Researcher: The target is a DUF2541 family protein from Photobacterium: MLYRTLYLLLFISSSAFSAQCNLNSINTIDIKAEKHSVIRNKENEVQSFIESPPQRCASVQFTISGSGSRLISTIRESFTAVLFDGEEITAQSLKMKENQSDRISFGKRYKHEGFVCFGKQQVPISEIRCEL

The starting nanobody, numbered sequentially, is: QVQLVESGGGLVRPGGSLRLSCAASGSSISRYSMGWYRQAPGKQRELVARISRKGGTYYADSVKGRFTISRDNAKNAVYLQMNSLKPEDTAVYYCNAQENGNNADDYWGQGTQVTVSS

Folding the sequences together gives this model.
């Protein structure tokens, strides 16, 4: 009886909090590699070339509501690109402009600037979302 | 791993139509964003159309309004309906499957020739 009561209280406690990410500025940046991918036949001979798609990135400015902080690696997972065909891609990387910590502080006074990348994508980015 | 085989290419007069098919095996295409590419002699392979796992589409400007990509996950197939064909559409057409995510691998078919000529 005591274990069941303690278990339920811990679960209720942990579900009560939510913070919101607000994107204030988004500048999409395509990083174009000038190299080509090689297509080979079954004899492993070069058959054709294809231009590699650009890496799809953005410079972002954002705030996170509430108090406390969260790891940059966790905040990275909150960034999603929506491509023009509707595919949704989770951010592969997030680098902070001025990074003296591995954590991102919450609160309206903490204005963050970062560089987020979504990998090589044939279809351009239509929209970027940040959702905690 | 997915294997892709294109069919439906051929010789057609300008203004005509063709329907390309891409049969997939080895894996369900429901896992992949699918696309059609083309390569004319002496040129690099270029995107023609893509269709997402949820059915959203994207077209190159040169084919918008003339070409329609579709997928049928139950038949494990992707199609390209090509209408109002022009000589500049002459190319080998390739089916492509891409796993979405951080480490997307591309899978290619062997191609099917489309020739638009008087």
């Amino acid at each position: 009886m005591l274990y069941r009561t303690l278990y339920l209280l811990l679960f209720i406690s942990s579900s009560a909090f939510s913070a919101q990410c607000n994107l204030n500025s988004i500048n999409t940046i395509d990083i174009k590699a000038e190299k080509h991918s090689v297509i080979r036949n079954k004899e492993n001979e070069v058959q054709s070339f294809i231009e590699s798609p650009p890496q799809r990135c953005a410079s972002v400015q954002f705030t996170i509501s509430g108090s406390g902080s969260r790891l940059i690696s966790t905040i990275r997972e909150s960034f999603t690109a929506v491509l023009f065909d509707g595919e949704e891609i989770t951010a592969q990387s997030l680098k902070m402009k001025e990074n003296q910590s591995d954590r991102i502080s919450f609160g309206k006074r903490y204005k963050h600037e970062g560089f987020v990348c979504f990998g090589k994508q044939q279809v351009p980015i239509s929209e970027i979302r940040c959702e905690l | 791993q997915v294997q892709l085989v294109e069919s439906g290419g051929g010789l057609v007069r300008p203004g005509g139509s063709l329907r390309l098919s891409c049969a997939a095996s080895g894996s369900s295409i429901s896992r992949y964003s699918m696309g059609w590419y083309r390569q004319a002699p002496g040129k690099q392979r270029e995107l023609v159309a893509r269709i997402s796992r949820k059915g959203g589409t994207y077209y190159a400007d040169s084919v918008k309004g003339r070409f329609t990509i579709s997928r049928d996950n139950a038949k494990n197939a992707v199609y390209l309906q090509m209408n109002s064909l022009k000589p500049e559409d002459t190319a080998v057409y390739y089916c492509n499957a891409q796993e979405n995510g951080n480490n997307a691998d591309d899978y290619w078919g062997q191609g099917t020739q489309v020739t638009v000529s008087s």

Modeller: All structures and binding effects here come from computation, not measurement.

Researcher: Give me a call on the binder substitutions Y58→L and N100→Y together: keep, cut, or indifferent?

Modeller: Cut; predicted binding worsens. In the parent, Y58 in CDR2 rests against target F84, V123 and P124, while N100 in CDR3 hydrogen-bonds to target E87. The mutant cannot be placed reliably, and either substitution could be responsible.

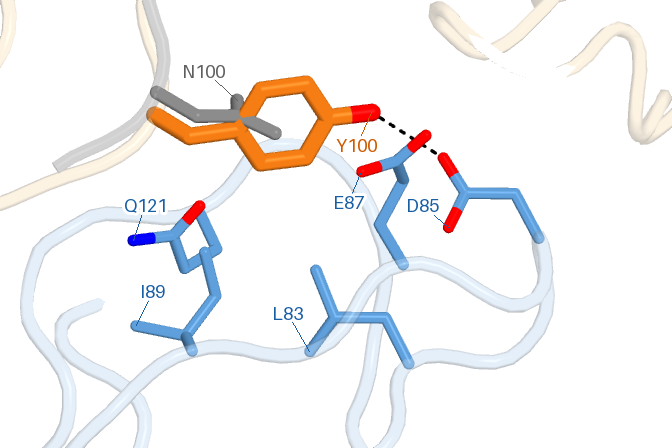
N100→Y near target D85, E87 and Q121, with the old side chain gray, the new one orange and target residues blue. In every panel, a dashed line is a polar contact in that particular model; some don't hold up in repeat predictions, and the text doesn't count them.

Researcher: Is the mutant with S52→N and G56→D a poorer binder than the parent?

Modeller: Yes, it is predicted to be far poorer. In CDR2, S52 hydrogen-bonds to the backbone of target D85 and nestles against that residue and target E87, while binder G56 just grazes D85. The mutant's placement is uncertain, but this acidic patch may repel an added aspartate.

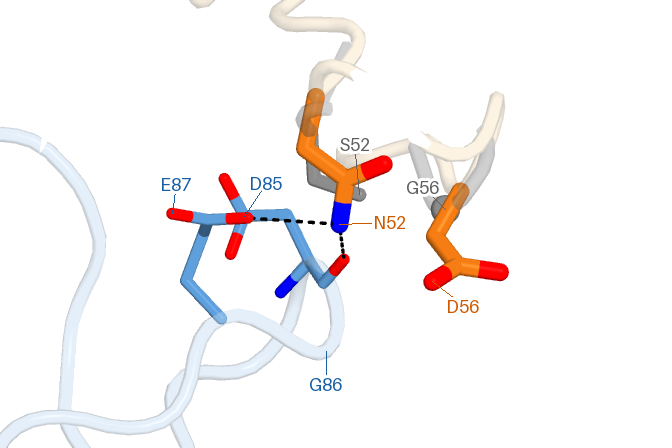
S52→N and G56→D beside target D85, G86 and E87.

Researcher: What is your verdict on S52→Y with G56→R: a help, a hindrance, or neither?

Modeller: A large hindrance to predicted binding. No dependable arrangement emerges. Although arginine complements the charge of target D85, two bulky side chains may not fit where serine and glycine sit.

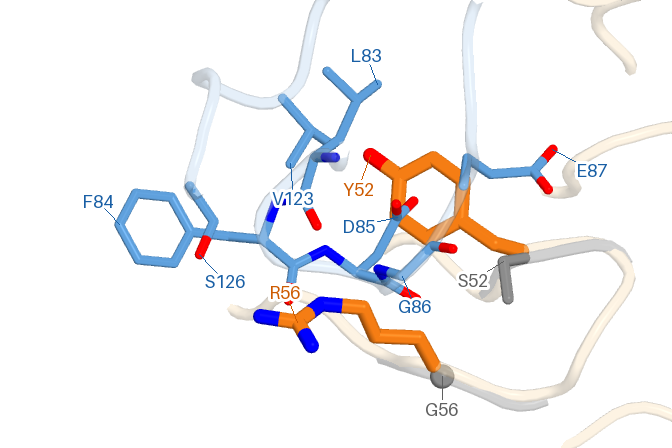
S52→Y and G56→R, laid onto the parent's pose, near target F84, D85 and E87.

Researcher: True or false: S52→R with G101→A strengthens binding.

Modeller: False; modelled binding gets much weaker, and the new contacts are unclear. G101 in CDR3 only brushes target Q92 and Q121, so I suspect the loss of serine's close fit at target D85, though this pair cannot establish that.

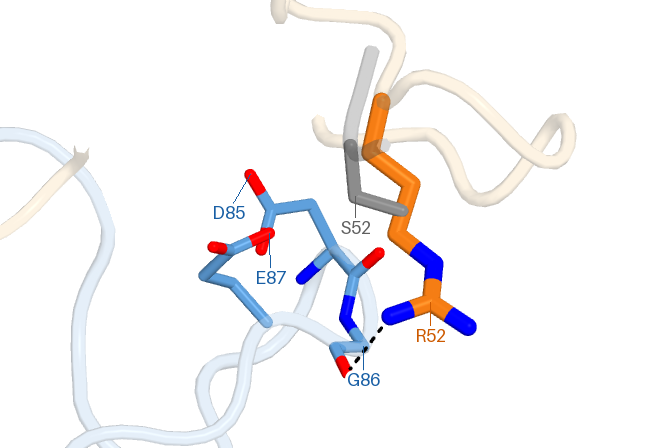
S52→R beside target D85, G86 and E87.

Researcher: Indicate whether N102→F raises, lowers, or preserves binding.

Modeller: It raises predicted binding, and this mutant becomes the parent. The CDR3 asparagine hardly reaches target Q92, whereas phenylalanine settles against target S37, I50, P53 and K120. Its ring probably buries nonpolar surface there. Binder framework residues Q44 and L47 also pick up contacts with target H36 and Q122, respectively.

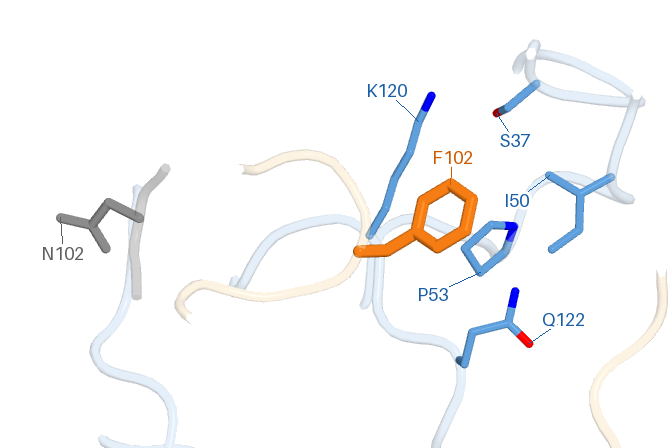
N102→F among target S37, I50, P53 and K120, with the old binder laid onto the new pose.

Researcher: Keep, cut, or indifferent on S33→A with F102→G?

Modeller: Cut; computed binding worsens. Alanine in CDR1 retains serine's contact with target E87, but glycine gives up the ring's site and only skims target K120 and Q121. Binder L47 also leaves target Q122. The missing ring is the likelier cause.

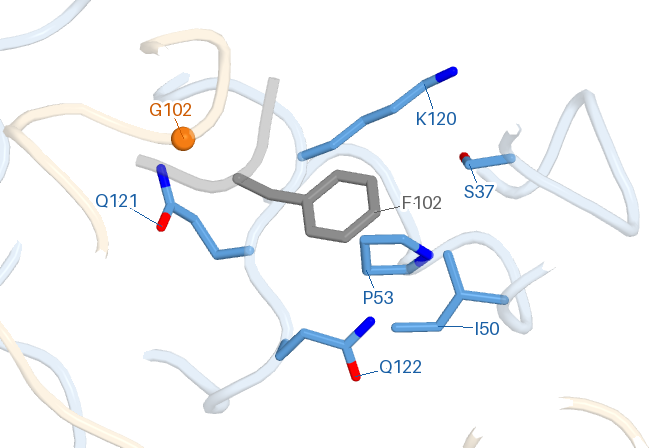
F102→G near target S37, I50, P53 and K120.

Researcher: Does S33→K with F102→Y make a poorer binder than the parent?

Modeller: No, a roughly equivalent one, by prediction. Lysine still touches target E87. Tyrosine moves to another patch, target I89 through Q92 plus F118, hydrogen-bonding to the backbone of T90 and A91 there. Binder N100 and G101 add hydrogen bonds to target E88 and Q121. These gains may offset leaving the old site, but the parent stays.

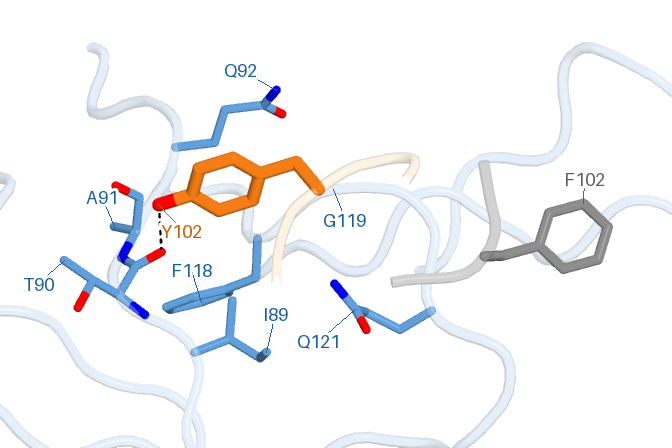
F102→Y near target I89, T90, A91, Q92 and F118, with the old binder laid onto the new pose.

Researcher: Is N103→Y a help, a hindrance, or neither?

Modeller: Neither, really, for predicted binding, so it is not retained. Neither side chain at this CDR3 position engages the target steadily. Binder Q44 trades contacts with target H36 and E51 for one with target F49, to no evident benefit.

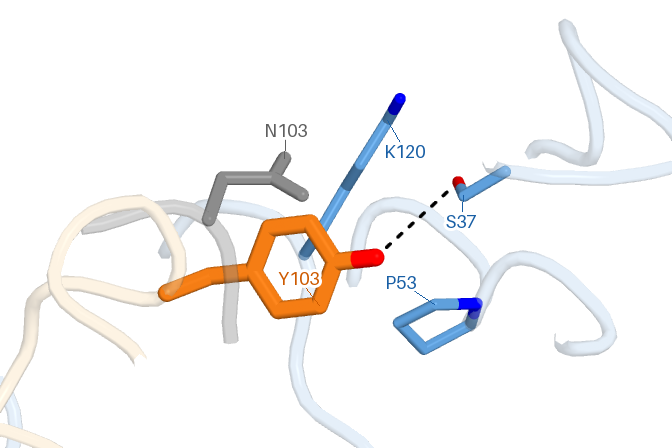
N103→Y, shown with target S37, P53 and K120.

Researcher: True or false: Y58→V with N103→E strengthens binding.

Modeller: False; it is expected to be far weaker. The mutant has no trustworthy docking arrangement. Valine may be too short to cover target F84, V123 and P124 as tyrosine does, though the new charge at binder position 103 could also matter.

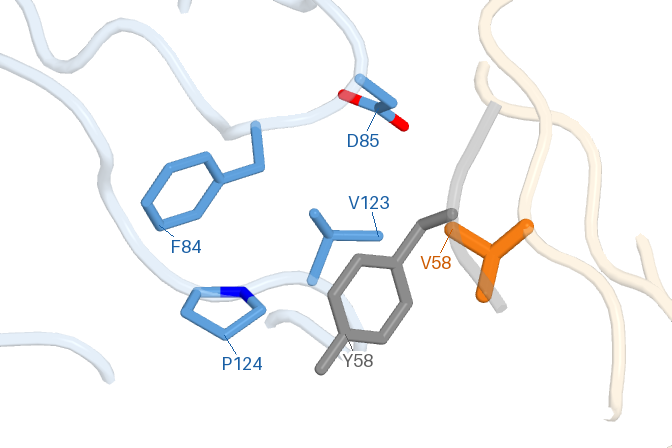
Y58→V beside target F84, V123 and P124.

Researcher: Does G56→L with Y58→N raise, lower, or preserve binding?

Modeller: It sharply lowers computed binding. The new contacts are unresolved, but leucine may crowd target D85, while a small, polar asparagine seems a poor match for the hydrophobic patch under binder Y58.

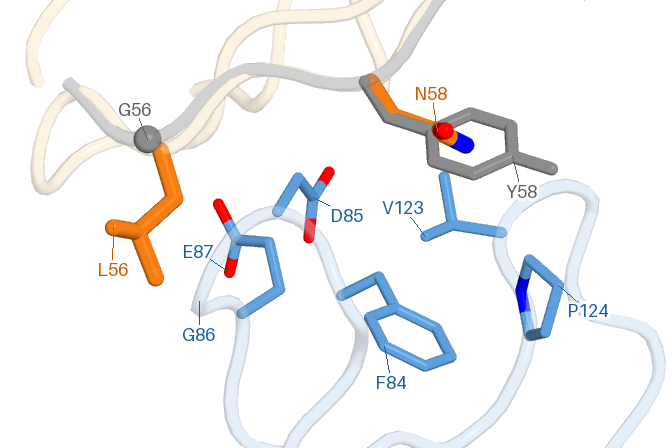
G56→L and Y58→N, laid onto the parent's pose, near target F84, D85, V123 and P124.

Researcher: Give me a call on S33→H.

Modeller: Cut; predicted binding worsens greatly. Histidine touches target E87 as serine does, but binder R53 loses its backbone hydrogen bond to E87, and binder R50 leaves target V123. The ring may displace neighbouring CDR2. Size alone is an incomplete explanation, since lysine is tolerated here alongside F102→Y.

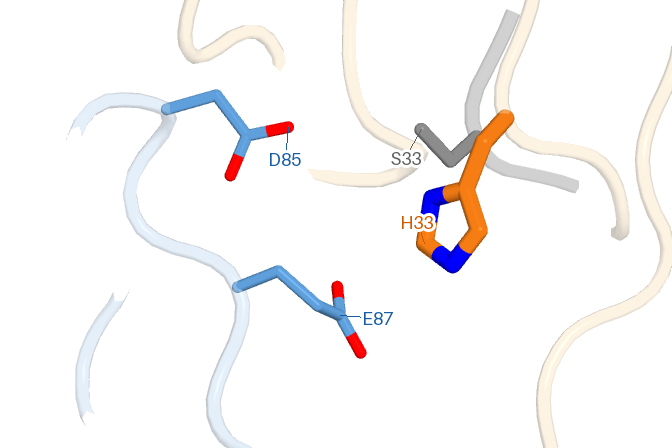
S33→H beside target D85 and E87.

Researcher: Is the mutant with S33→P and Q98→N a poorer binder than the parent?

Modeller: No, it is predicted to bind better, and both substitutions carry forward. Proline keeps the contact with target E87, while CDR3 position 98 has no lasting contact before or after. Relative to the parent, binder Y37 gains contact with target Q122, and binder Q44 with target F49. Proline might stiffen CDR1, but the contacts do not reveal which substitution helps.

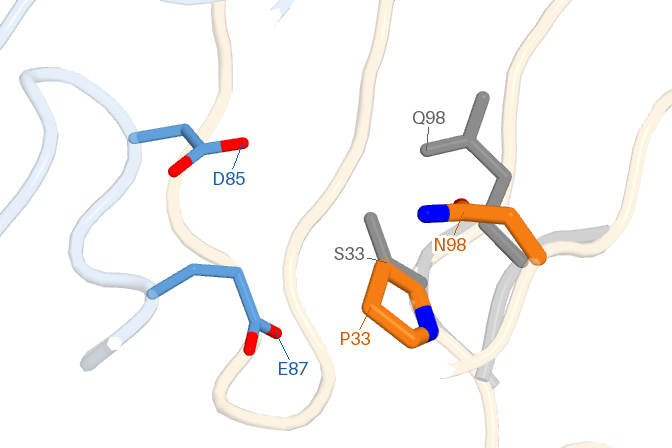
S33→P and Q98→N, shown with target D85 and E87.

Researcher: Your verdict on P33→L with F102→I: help, hindrance, or neither?

Modeller: A major hindrance to modelled binding. Leucine still meets target E87, but isoleucine loses the ring's whole site, including a backbone-to-backbone hydrogen bond with target K120. Binder Y37 also parts from target Q122. Gains elsewhere, including a salt bridge from binder R50 to target D85, apparently cannot compensate.

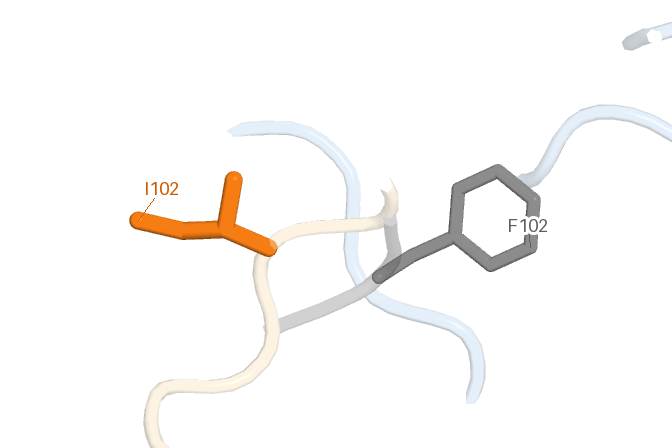
F102→I, with the old binder laid onto the new pose and no target residue near enough to draw.

Researcher: True or false: R53→H with F102→Y strengthens binding.

Modeller: False; predicted binding gets far weaker. Histidine in CDR2 hydrogen-bonds to target E87 but lacks arginine's salt bridge, as expected of a mostly neutral side chain. Tyrosine retains only target P53 and K120, without reaching the alternative patch it occupies alongside S33→K. Both losses may contribute.

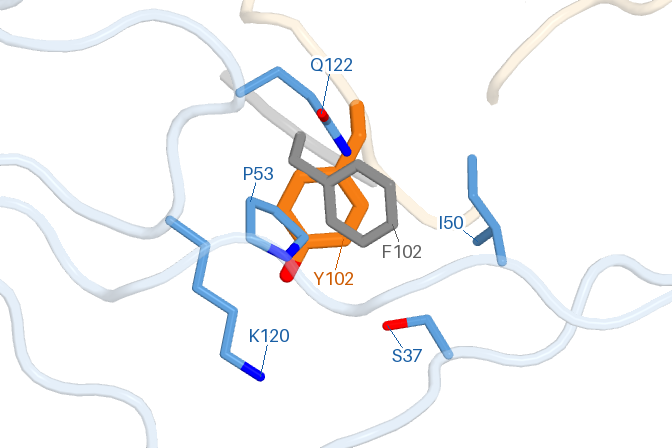
F102→Y near target S37, I50, P53 and K120.

Researcher: Indicate whether S52→K with G101→Y raises, lowers, or preserves binding.

Modeller: It lowers expected binding greatly, leaving no credible model of the complex. Lysine may overfill the serine's space at target D85 despite its favorable charge. Tyrosine may also distort CDR3, where glycine lightly brushes target K120 and Q121.

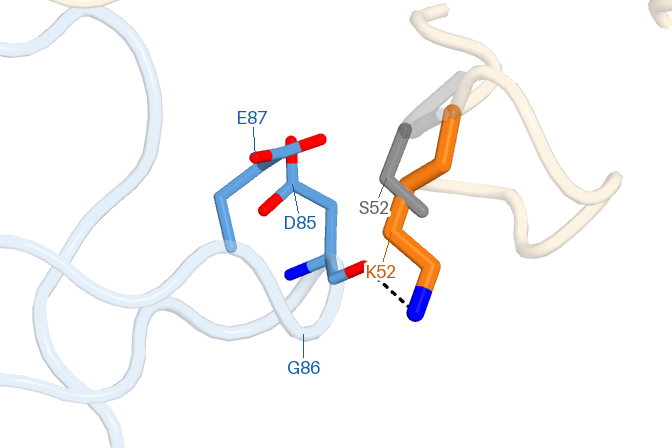
S52→K beside target D85, G86 and E87.

Researcher: Keep, cut, or indifferent on S52→R with F102→Y?

Modeller: Cut; computed binding is far worse. The pair alters residues that hydrogen-bond to the target backbone at D85 and K120, and the resulting geometry is uncertain. Every mutant replacing binder S52 fares badly, suggesting a tight site, though each carries a second substitution.

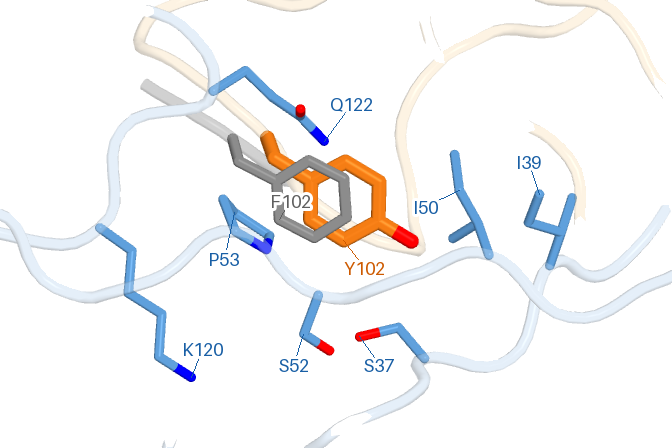
F102→Y near target S37, I50, P53, K120 and Q122.

Researcher: Is the G56→R mutant a poorer binder than the parent?

Modeller: Yes, much poorer in the prediction. Arginine makes fuller contact with target D85 than glycine does, but forms no salt bridge, and binder S52 no longer rests against D85. A side chain here may push the serine aside or strain a turn suited to glycine.

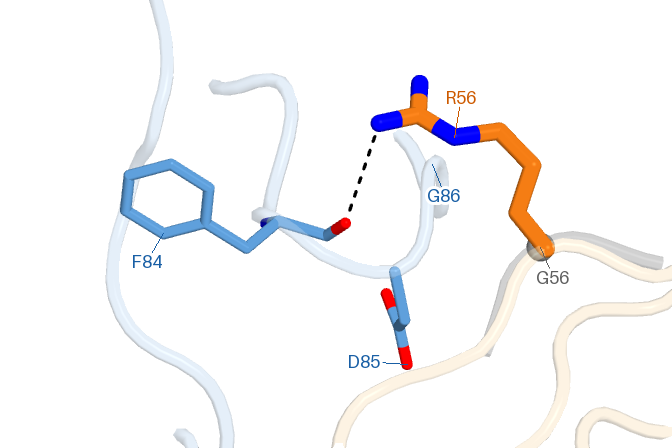
G56→R beside target F84, D85 and G86.

Researcher: Is F102→G alone a help, a hindrance, or neither?

Modeller: A hindrance to predicted binding. Glycine keeps none of the contacts with target S37, I50, P53, K120 and Q122. Even the backbone hydrogen bond goes, suggesting that the ring holds this part of CDR3 in place.

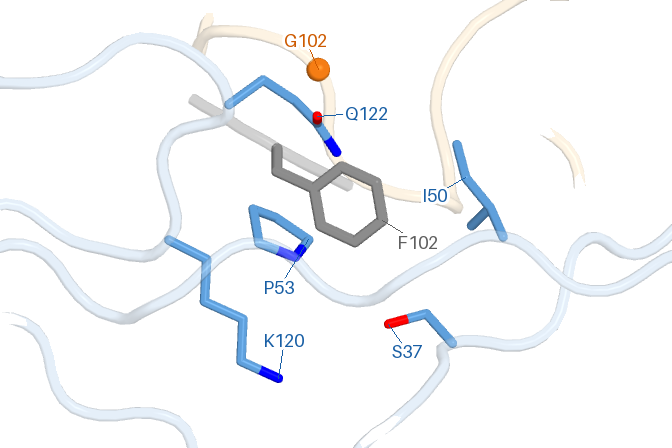
F102→G, shown with target S37, I50, P53, K120 and Q122.

Researcher: Which design is best overall?

Modeller: The one carrying S33→P, Q98→N and N102→F. It is predicted to bind far better than the start, with moderate confidence in its interface. Its sequence is: QVQLVESGGGLVRPGGSLRLSCAASGSSISRYPMGWYRQAPGKQRELVARISRKGGTYYADSVKGRFTISRDNAKNAVYLQMNSLKPEDTAVYYCNANENGFNADDYWGQGTQVTVSS

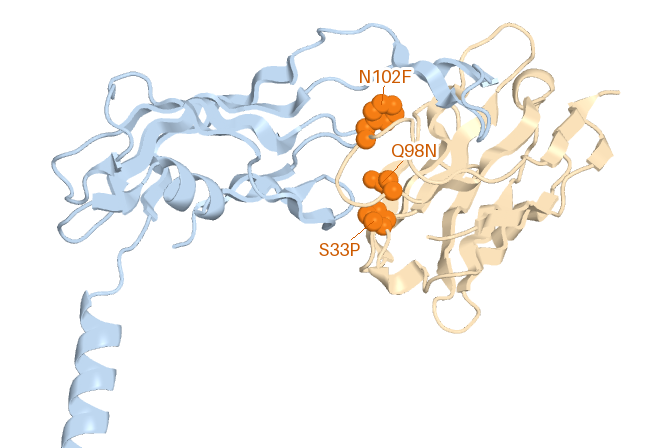
The whole final complex, with the target pale blue, the binder pale orange and side chains that differ from the start as orange spheres.

Researcher: What does this target want from a binder?

Modeller: The predictions favor aromatic rings at two sites: binder F102 against target I50, P53 and their neighbours, and binder Y58 over target F84, V123 and P124. Single substitutions support the first, while the second rests on paired changes.

At target D85 and E87, they favor a compact CDR2, with a small hydrogen-bonding serine at 52, glycine at 56 and a salt-bridging arginine at 53. Binder P33 and N98 are favored as a pair. Framework residues Y37, Q39, Q44, R45 and W108 cover the target strand around S48 to E51, though their preferences are untested.

The predictions argue against histidine at binder position 33, removing either ring, and adding bulk at 52 or 56, even when a positive charge looks well matched to the acidic patch.